Biochemist: Our target is a Vibrio site-specific recombinase of the phage integrase family: MGLVGKSQKRTRRPTSEELKLLKLGLEQRESFRPNGTIRIPFTDILEFSILTCMRIGEVCKLRWEDLNQEHRTILVRDRKDPRKKEGNHMIVPLLGESFEIALKQPDKGDLIFPYNSRSVSAGFQRVRNELGIEDLRYHDLRREGASRLFEKGYSIEEVAQVTGHRNLNILWQVYTQLFPHKLHKKLV

The starting binder is a nanobody, numbered sequentially: QVQLVETGGGLVQAGGSLRLSCAASGNTFDIIRMGWFRQAPGKQRELVAAIRKNGLEKYADSVKGRFTISRDNTKGSVYLQMNSLKPEDTAVYYCAARVRLGPGSYEDYWGRGTQVTVSS

This is the structural model for those sequences.
């Protein structure tokens, strides 16, 4: 079979209309909470994930103590590194409105988004399926975020500081898919 | 256990200023957040301002720009500077501290409150 050597890379990005519909559907889901259930702010988490390019597992582990108000940054602990299981901490800028989204969350305990990441992903999947949106994964929002930064003129190195990628070839692949006419540029 | 003592309340004319102080004593090591709440007669207690150990500040919309919270980490004291006071700021002001008891487990401690009255 043609997949034996390499898996196909994903290029999927949500369209502007898909994001609009997802936001509306998630807002309805937030509004329909029975008493006693945990209210998950799906729309805030969706927007935050895109703006920061963070994995949902990272978003749900962010700590209030790691938020820097002056610099509008956050320490992201134990970011994925195939060579390390833990201790890969990175300071990430909270670009755009992501700082304000974090700041407005209820300040109850240690975590900014004190939710189970699987519950967040499951809620996203349910709304996505109800809307008939095909082949869109939560992790694709990280590519959407990175793509937006490239479209705004951020360099590969600058985007890597946001996303935490140590292998710039991954980001180069995203960049070349957006701007194929610029395939002559060297990665430096 | 944590004990909280408020000072600085009183009577002031509209447009005036007051500064509230809250001193914490006892087992203060595990305090993660301190702040001020207020309760007017017939109303529910509401958050006014809060501050975390790392300096992160939060304010109720009704007081933004007029009130400033600050802390002295060496003394474990928290202050609320209240400027441009309005009659609707009249309430009993309570100092509160949230204490970590363990992973995901917290307990709130409250002071006795101090009356702030803003006239005419």
């Amino acid at each position: 079979m043609g997949l034996v050597g390499k898996s196909q890379k994903r290029t999927r990005r949500p369209t502007s209309e898909e994001l609009k519909l997802l936001k509306l559907g998630l807002e309805q889901r937030e509004s329909f909470r029975p008493n006693g259930t945990i209210r998950i702010p799906f729309t805030d988490i969706l927007e935050f994930s895109i703006l920061t390019c963070m994995r949902i597992g990272e978003v749900c582990k962010l700590r209030w103590e790691d938020l820097n108000q002056e610099h509008r940054t956050i320490l992201v602990r134990d970011r994925k590194d195939p060579r390390k299981k833990e201790g890969n901490h990175m300071i990430v800028p909270l670009l755009g409105e992501s700082f304000e989204i974090a700041l407005k969350q209820p300040d109850k305990g240690d975590l900014i988004f004190p939710y189970n990441s699987r519950s967040v992903s499951a809620g996203f999947q349910r709304v996505r399926n109800e809307l008939g949106i095909e082949d869109l994964r939560y992790h694709d929002l990280r590519r959407e975020g990175a793509s937006r930064l490239f479209e705004k003129g951020y360099s590969i190195e600058e985007v890597a500081q946001v996303t935490g990628h140590r292998n710039l070839n991954i980001l180069w692949q995203v960049y070349t898919q957006l701007f194929p006419h610029k395939l002559h540029k060297k990665l430096v | 256990q944590v004990q909280l003592v408020e000072t600085g309340g009183g009577l002031v004319q509209a447009g005036g200023s007051l500064r509230l102080s809250c001193a914490a004593s006892g087992n203060t090591f595990d305090i993660i957040r301190m702040g001020w709440f207020r309760q007017a007669p017939g109303k529910q207690r509401e958050l006014v301002a809060a501050i975390r150990k790392n300096g992160l500040e939060k304010y109720a919309d009704s007081v933004k720009g007029r009130f400033t919270i600050s802390r002295d980490n060496t003394k474990g004291s928290v202050y609320l500077q209240m400027n441009s006071l309005k009659p609707e700021d009249t309430a009993v002001y309570y100092c509160a501290a949230r204490v970590r008891l363990g992973p995901g487990s917290y307990e709130d401690y409250w002071g006795r409150g101090t009356q702030v009255t803003v006239s005419s």

How does it sit?

Structural biologist: All structures and binding effects here are computed, not measured. The binder's CDR2 lies against target Trp64, Leu67, Gln69 and Leu103. Binder Arg33, Arg52 and Arg100 form salt bridges with a target loop carrying Asp107 and Asp110.

Biochemist: The first step swaps binder arginine 33 to lysine, asparagine 54 to leucine and leucine 56 to threonine. On the target, these respectively pair with Asp107, hydrogen-bond backbone around Glu65, and pack against Trp64, Leu67, Gln69 and Leu103. Is that neutral for binding?

Structural biologist: No, it's predicted to be very detrimental. No reliable complex emerges, perhaps partly because leucine cannot supply asparagine's side-chain hydrogen bonds.

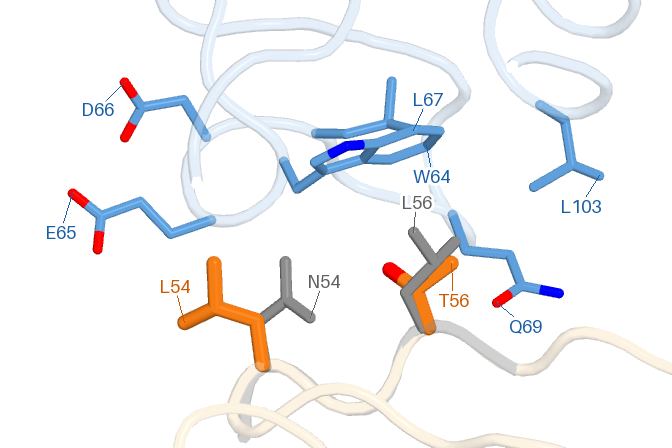
Leucine 56 to threonine and asparagine 54 to leucine, overlaid on the earlier pose, with old side chains gray, new ones orange, and target residues, including Trp64 and Glu65, blue. These views use one predicted model apiece and draw its polar contacts as dashes; a bond that most other predictions lack is treated as absent in the text.

Biochemist: Take leucine 56 to tyrosine, arginine 100 to asparagine and tyrosine 106 to histidine. The first sits against target Trp64; the others hold target Asp110. Stronger binder, weaker, or unchanged?

Structural biologist: Much weaker, as modelled, with no settled placement. Crowding near Trp64 and lost charge pairing could both contribute.

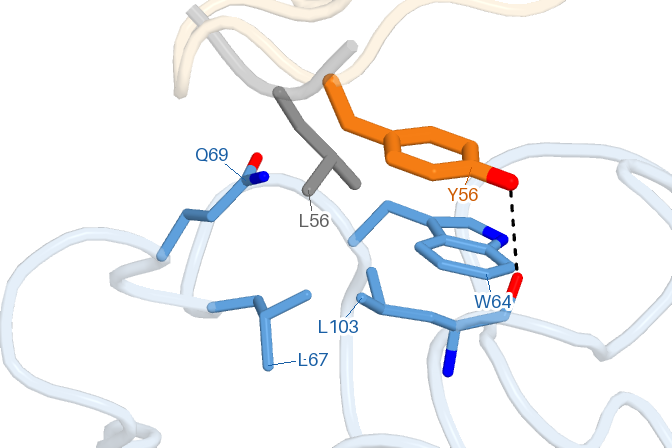
Leucine 56 to tyrosine, beside target Trp64 and Leu103.

Biochemist: Next come phenylalanine 29 to serine and glutamate 57 to threonine. Phe29 has no consistent contact; Glu57's backbone hydrogen-bonds target Gln69. Is binding preserved, improved or reduced?

Structural biologist: Improved in the prediction, making this the best design so far. Thr57 keeps that bond and adds another to Gln69, plausibly because its short hydroxyl side chain suits the amide. Ser29 stays disengaged, though its contribution can't be separated.

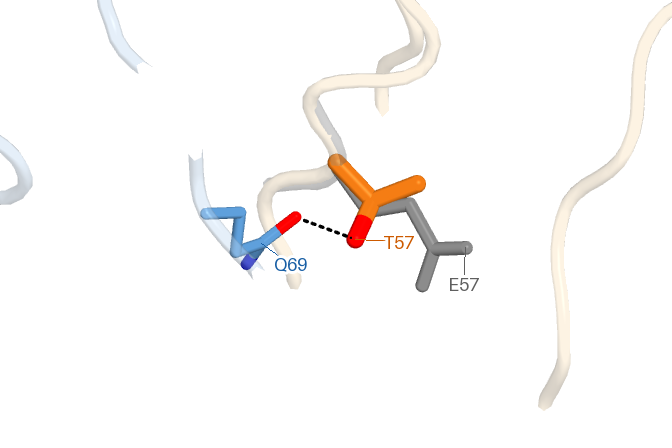
Glutamate 57 to threonine, beside target Gln69.

Biochemist: Building on that, consider isoleucine 32 to alanine and lysine 58 to asparagine. Ile32 touches target Gly109; Lys58 lies against target Trp64 and Leu103, hydrogen-bonding the backbone of Leu103 and Gln105. A neutral change?

Structural biologist: No, predicted binding falls sharply, and the pose is uncertain. Both replacements may be too short to reach their partners.

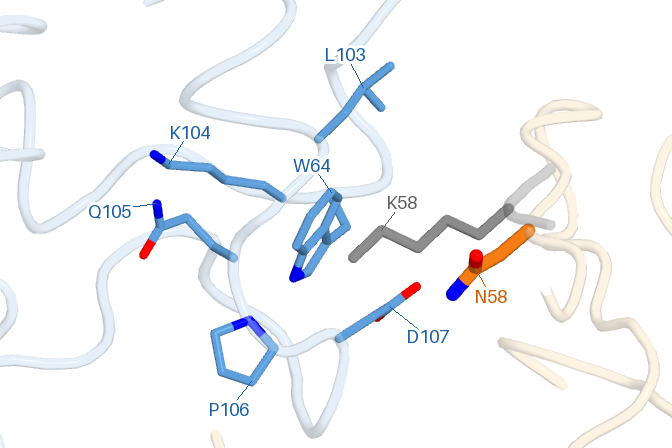
Lysine 58 to asparagine, near target Leu103 and Gln105.

Biochemist: Threonine 57 to isoleucine and lysine 58 to tyrosine replace the partners of target Gln69 and that same backbone. Stronger, weaker, or no change?

Structural biologist: Far weaker by prediction, without a convincing fit. Losing both hydroxyl and amine probably breaks up the hydrogen bonding.

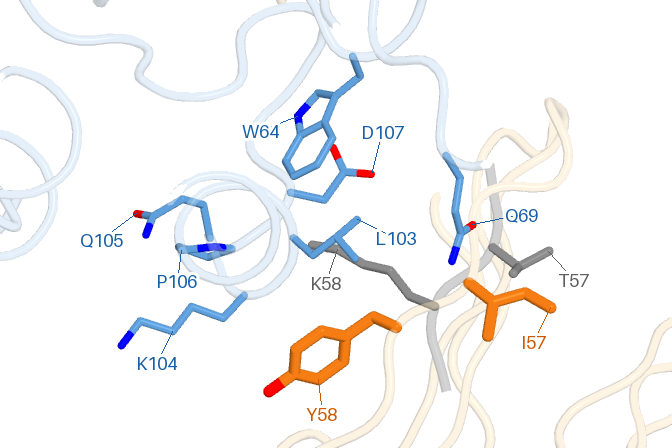
Lysine 58 to tyrosine and threonine 57 to isoleucine, near target Leu103 and Gln69.

Biochemist: Now lysine 58 to tryptophan and arginine 98 to tryptophan. Both originals hydrogen-bond target backbone, Arg98 at Asp107 and Lys108, while also packing against Lys108. Is binding preserved?

Structural biologist: Greatly reduced, computationally. The contacts are unresolved, but two bulky rings may be hard to accommodate.

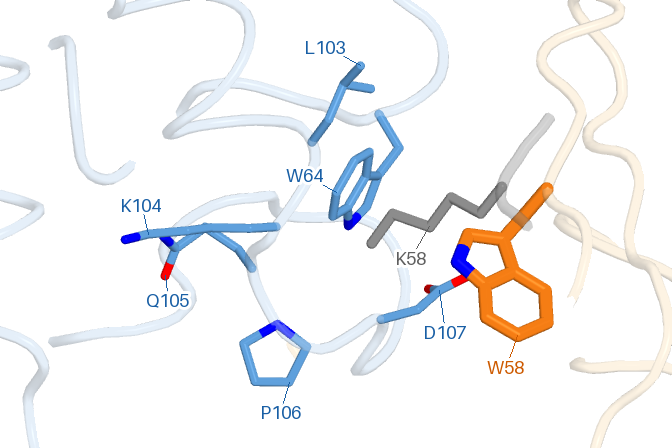
Lysine 58 to tryptophan, near target Trp64 and Leu103.

Biochemist: What about threonine 57 to serine, lysine 58 to leucine and arginine 98 to lysine, again at target Gln69 and the backbone contacts? Neutral?

Structural biologist: No, it's expected to be very harmful, with no dependable pose. Every Lys58 replacement removes an amine suited to backbone carbonyls, a plausible cause, though none comes alone.

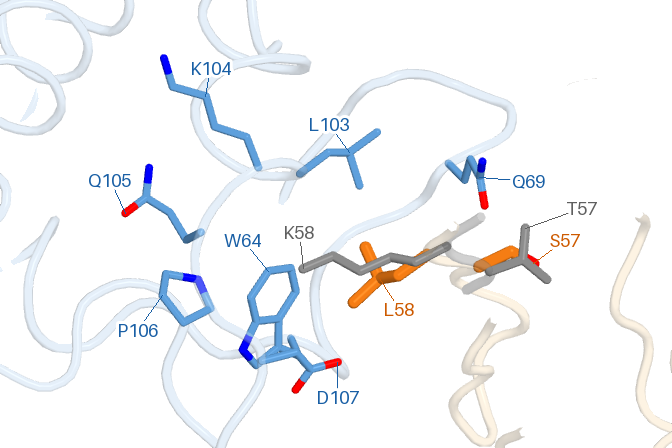
Lysine 58 to leucine and threonine 57 to serine, near target Leu103 and Gln69.

Biochemist: Sort isoleucine 32 to leucine, at the contact with target Gly109: stronger, weaker, or unchanged?

Structural biologist: Predicted weaker. Leu32 touches target Gly109 and Asp110, but binder Tyr106 loses its bond to Asp110's backbone, and binder Lys58 its packing against target Trp64 and Leu103. The altered branching may shift the fit in this context.

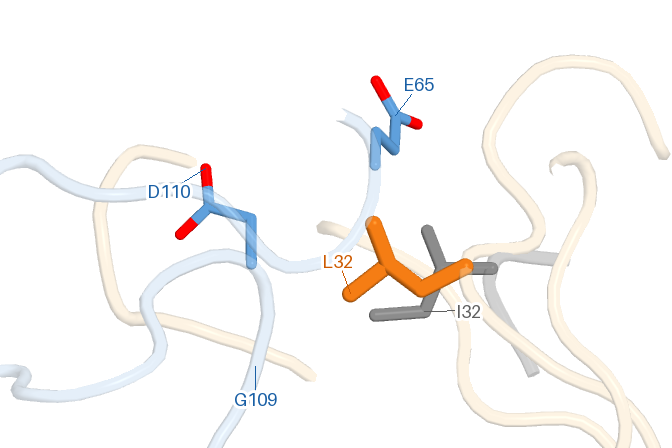
Isoleucine 32 to leucine, beside target Gly109 and Asp110.

Biochemist: Take arginine 52 to lysine, arginine 98 to lysine and tyrosine 106 to phenylalanine. Arg52 contacts target Trp64, Asp107 and Gly109; Arg98 holds the target loop; Tyr106 covers target Gly109 and hydrogen-bonds Asp110. Preserved, improved or reduced?

Structural biologist: Sharply reduced in the model, with no clear placement. These conservative swaps all remove hydrogen-bond donors, which the acidic loop may need.

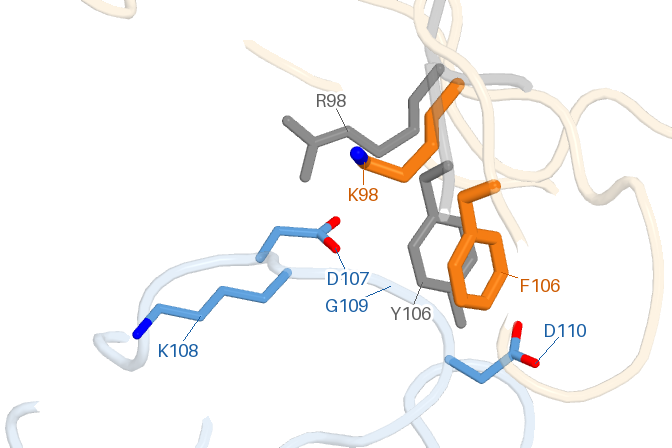
Tyrosine 106 to phenylalanine and arginine 98 to lysine, near target Asp107 and Asp110.

Biochemist: Arginine 52 to phenylalanine and tyrosine 106 to aspartate revisit those contacts, alongside glycine 55 to alanine, where the binder grazes target Gln69. Is this neutral?

Structural biologist: No, the predicted loss is large, and the geometry uncertain. Removing a positive charge and adding a negative one probably suits the acidic loop poorly.

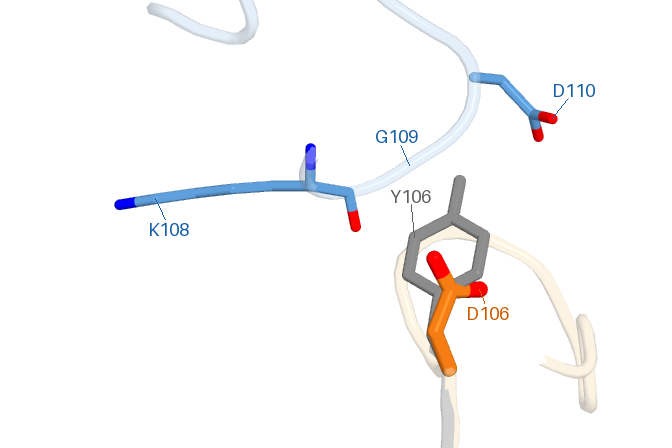
Tyrosine 106 to aspartate, overlaid on the earlier pose near target Asp110.

Biochemist: Now arginine 98 to leucine alone, replacing the side chain bonded to target backbone at Asp107 and Lys108. Stronger, weaker, or no change?

Structural biologist: Predicted far stronger, and it becomes the best design so far. Leu98 rests against Lys108 without those bonds, while binder Lys58 loses contact with target Trp64. The contacts don't explain the gain; perhaps leucine avoids repulsion from Lys108's positive charge.

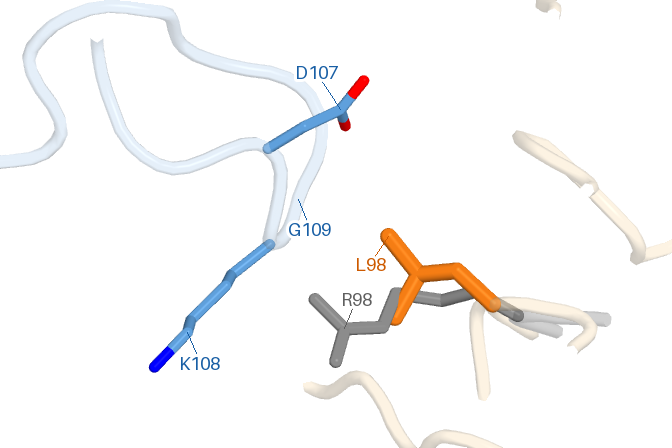
Arginine 98 to leucine, beside target Asp107 and Lys108.

Biochemist: From there, take glycine 55 to aspartate and leucine 56 to methionine. Gly55 skims target Gln69; Leu56 fills the target's Trp64 patch. Is binding preserved?

Structural biologist: Reduced, the model says. Asp55 still only brushes Gln69. Met56 keeps target Trp64 and Leu67 but loses Gln69 and Leu103, suggesting branched leucine fills this largely hydrophobic patch better.

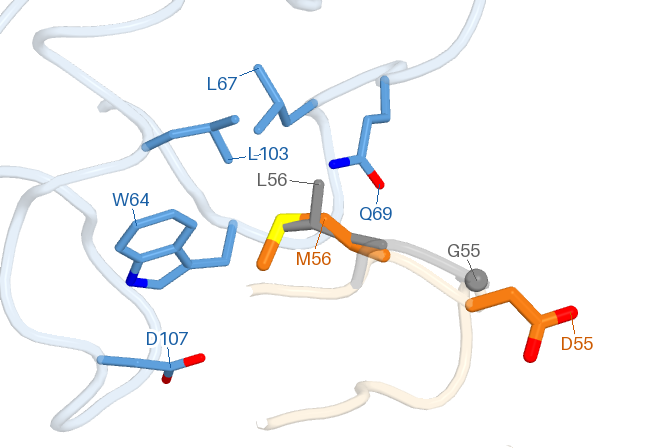
Leucine 56 to methionine and glycine 55 to aspartate, near target Trp64 and Gln69.

Biochemist: Arginine 52 to lysine, leucine 56 to glutamine and tyrosine 106 to tryptophan alter contacts with that patch and the acidic loop. Neutral?

Structural biologist: No, strongly detrimental by prediction, leaving no trustworthy complex. Glutamine may be too polar for the patch, and tryptophan lacks tyrosine's hydroxyl.

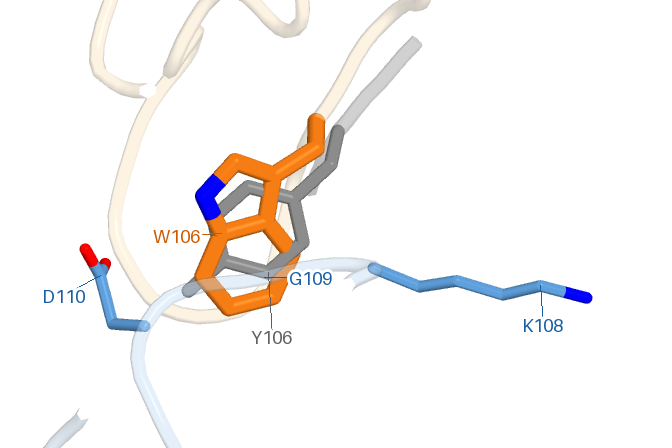
Tyrosine 106 to tryptophan, overlaid on the earlier pose near target Gly109 and Asp110.

Biochemist: This step combines isoleucine 32 to leucine, arginine 52 to histidine and lysine 53 to arginine. Ile32 touches target Gly109, Arg52 salt-bridges target Asp107, and Lys53 has no stable partner. Stronger, weaker, or unchanged?

Structural biologist: Predicted stronger, so all three carry forward. Leu32 still touches Gly109, His52 packs against target Trp64 and hydrogen-bonds Asp107, and Arg53 grazes target Glu65. Binder Lys58 regains Trp64 and forms a salt bridge with Asp107; binder Leu98 shifts onto Asp107, while binder Arg33 loses its backbone bond there. This rearrangement may offset the earlier cost of Leu32, but no single swap earns the credit.

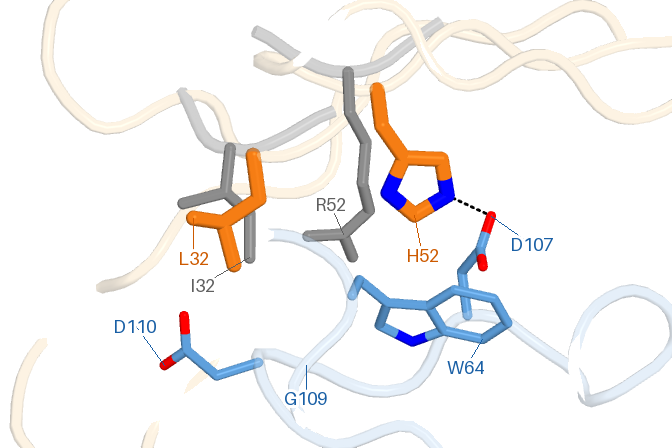
Arginine 52 to histidine and isoleucine 32 to leucine, near target Trp64, Asp107 and Gly109.

Biochemist: Leucine 56 to threonine, threonine 57 to asparagine and tyrosine 106 to arginine change partners of target Trp64, Gln69 and Asp110, respectively. Preserved, improved or reduced?

Structural biologist: Heavily reduced in the prediction, with no definite pose. A positive charge near Asp110 apparently can't compensate for replacing the leucine, threonine and aromatic ring.

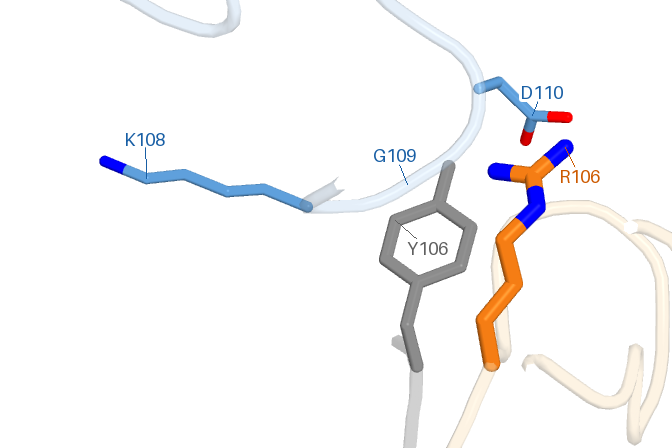
Tyrosine 106 to arginine, overlaid on the earlier pose near target Asp110.

Biochemist: Arginine 33 to glutamine replaces a salt-bridge partner of target Asp107. Is it neutral for binding?

Structural biologist: No, predicted binding drops steeply, and the binder can't be placed reliably. Since this swap stands alone and glutamine is uncharged, that salt bridge probably matters greatly.

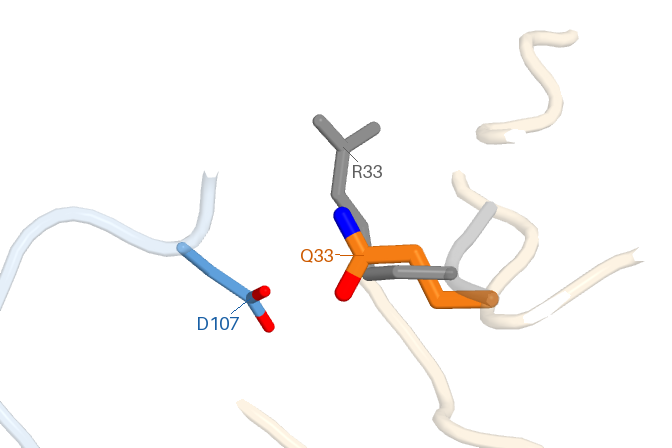
Arginine 33 to glutamine, beside target Asp107.

Biochemist: Which design comes out best overall?

Structural biologist: The one carrying Ser29, Leu32, His52, Arg53, Thr57 and Leu98, predicted to bind far better than the start: QVQLVETGGGLVQAGGSLRLSCAASGNTSDILRMGWFRQAPGKQRELVAAIHRNGLTKYADSVKGRFTISRDNTKGSVYLQMNSLKPEDTAVYYCAALVRLGPGSYEDYWGRGTQVTVSS

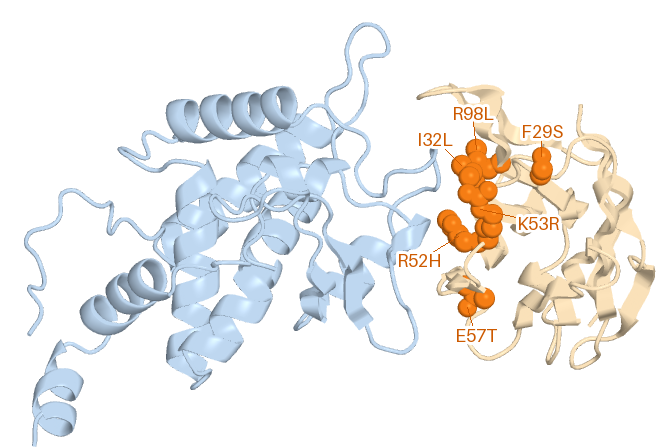
The final complex, with target pale blue, binder pale orange and changed side chains as orange spheres.

Biochemist: So what does this target want from a binder?

Structural biologist: The predictions favor positive charges and hydrogen-bond donors facing its aspartates: binder Arg33, His52 and Lys58 around target Asp107, and binder Arg100 and Tyr106 at target Asp110. Binder position 98, near target Lys108, does better with leucine than arginine.

At the target's Trp64 patch, they favor binder Leu56 for hydrophobic packing, flanked by Asn54 and Lys58 bonding to target backbone and Thr57 offering a small hydroxyl to target Gln69.

They disfavor removing Arg33's charge, and combinations replacing binder Leu56, Lys58 or Tyr106, even conservatively. The evidence is clearest at positions 33 and 98, where single swaps have large predicted effects.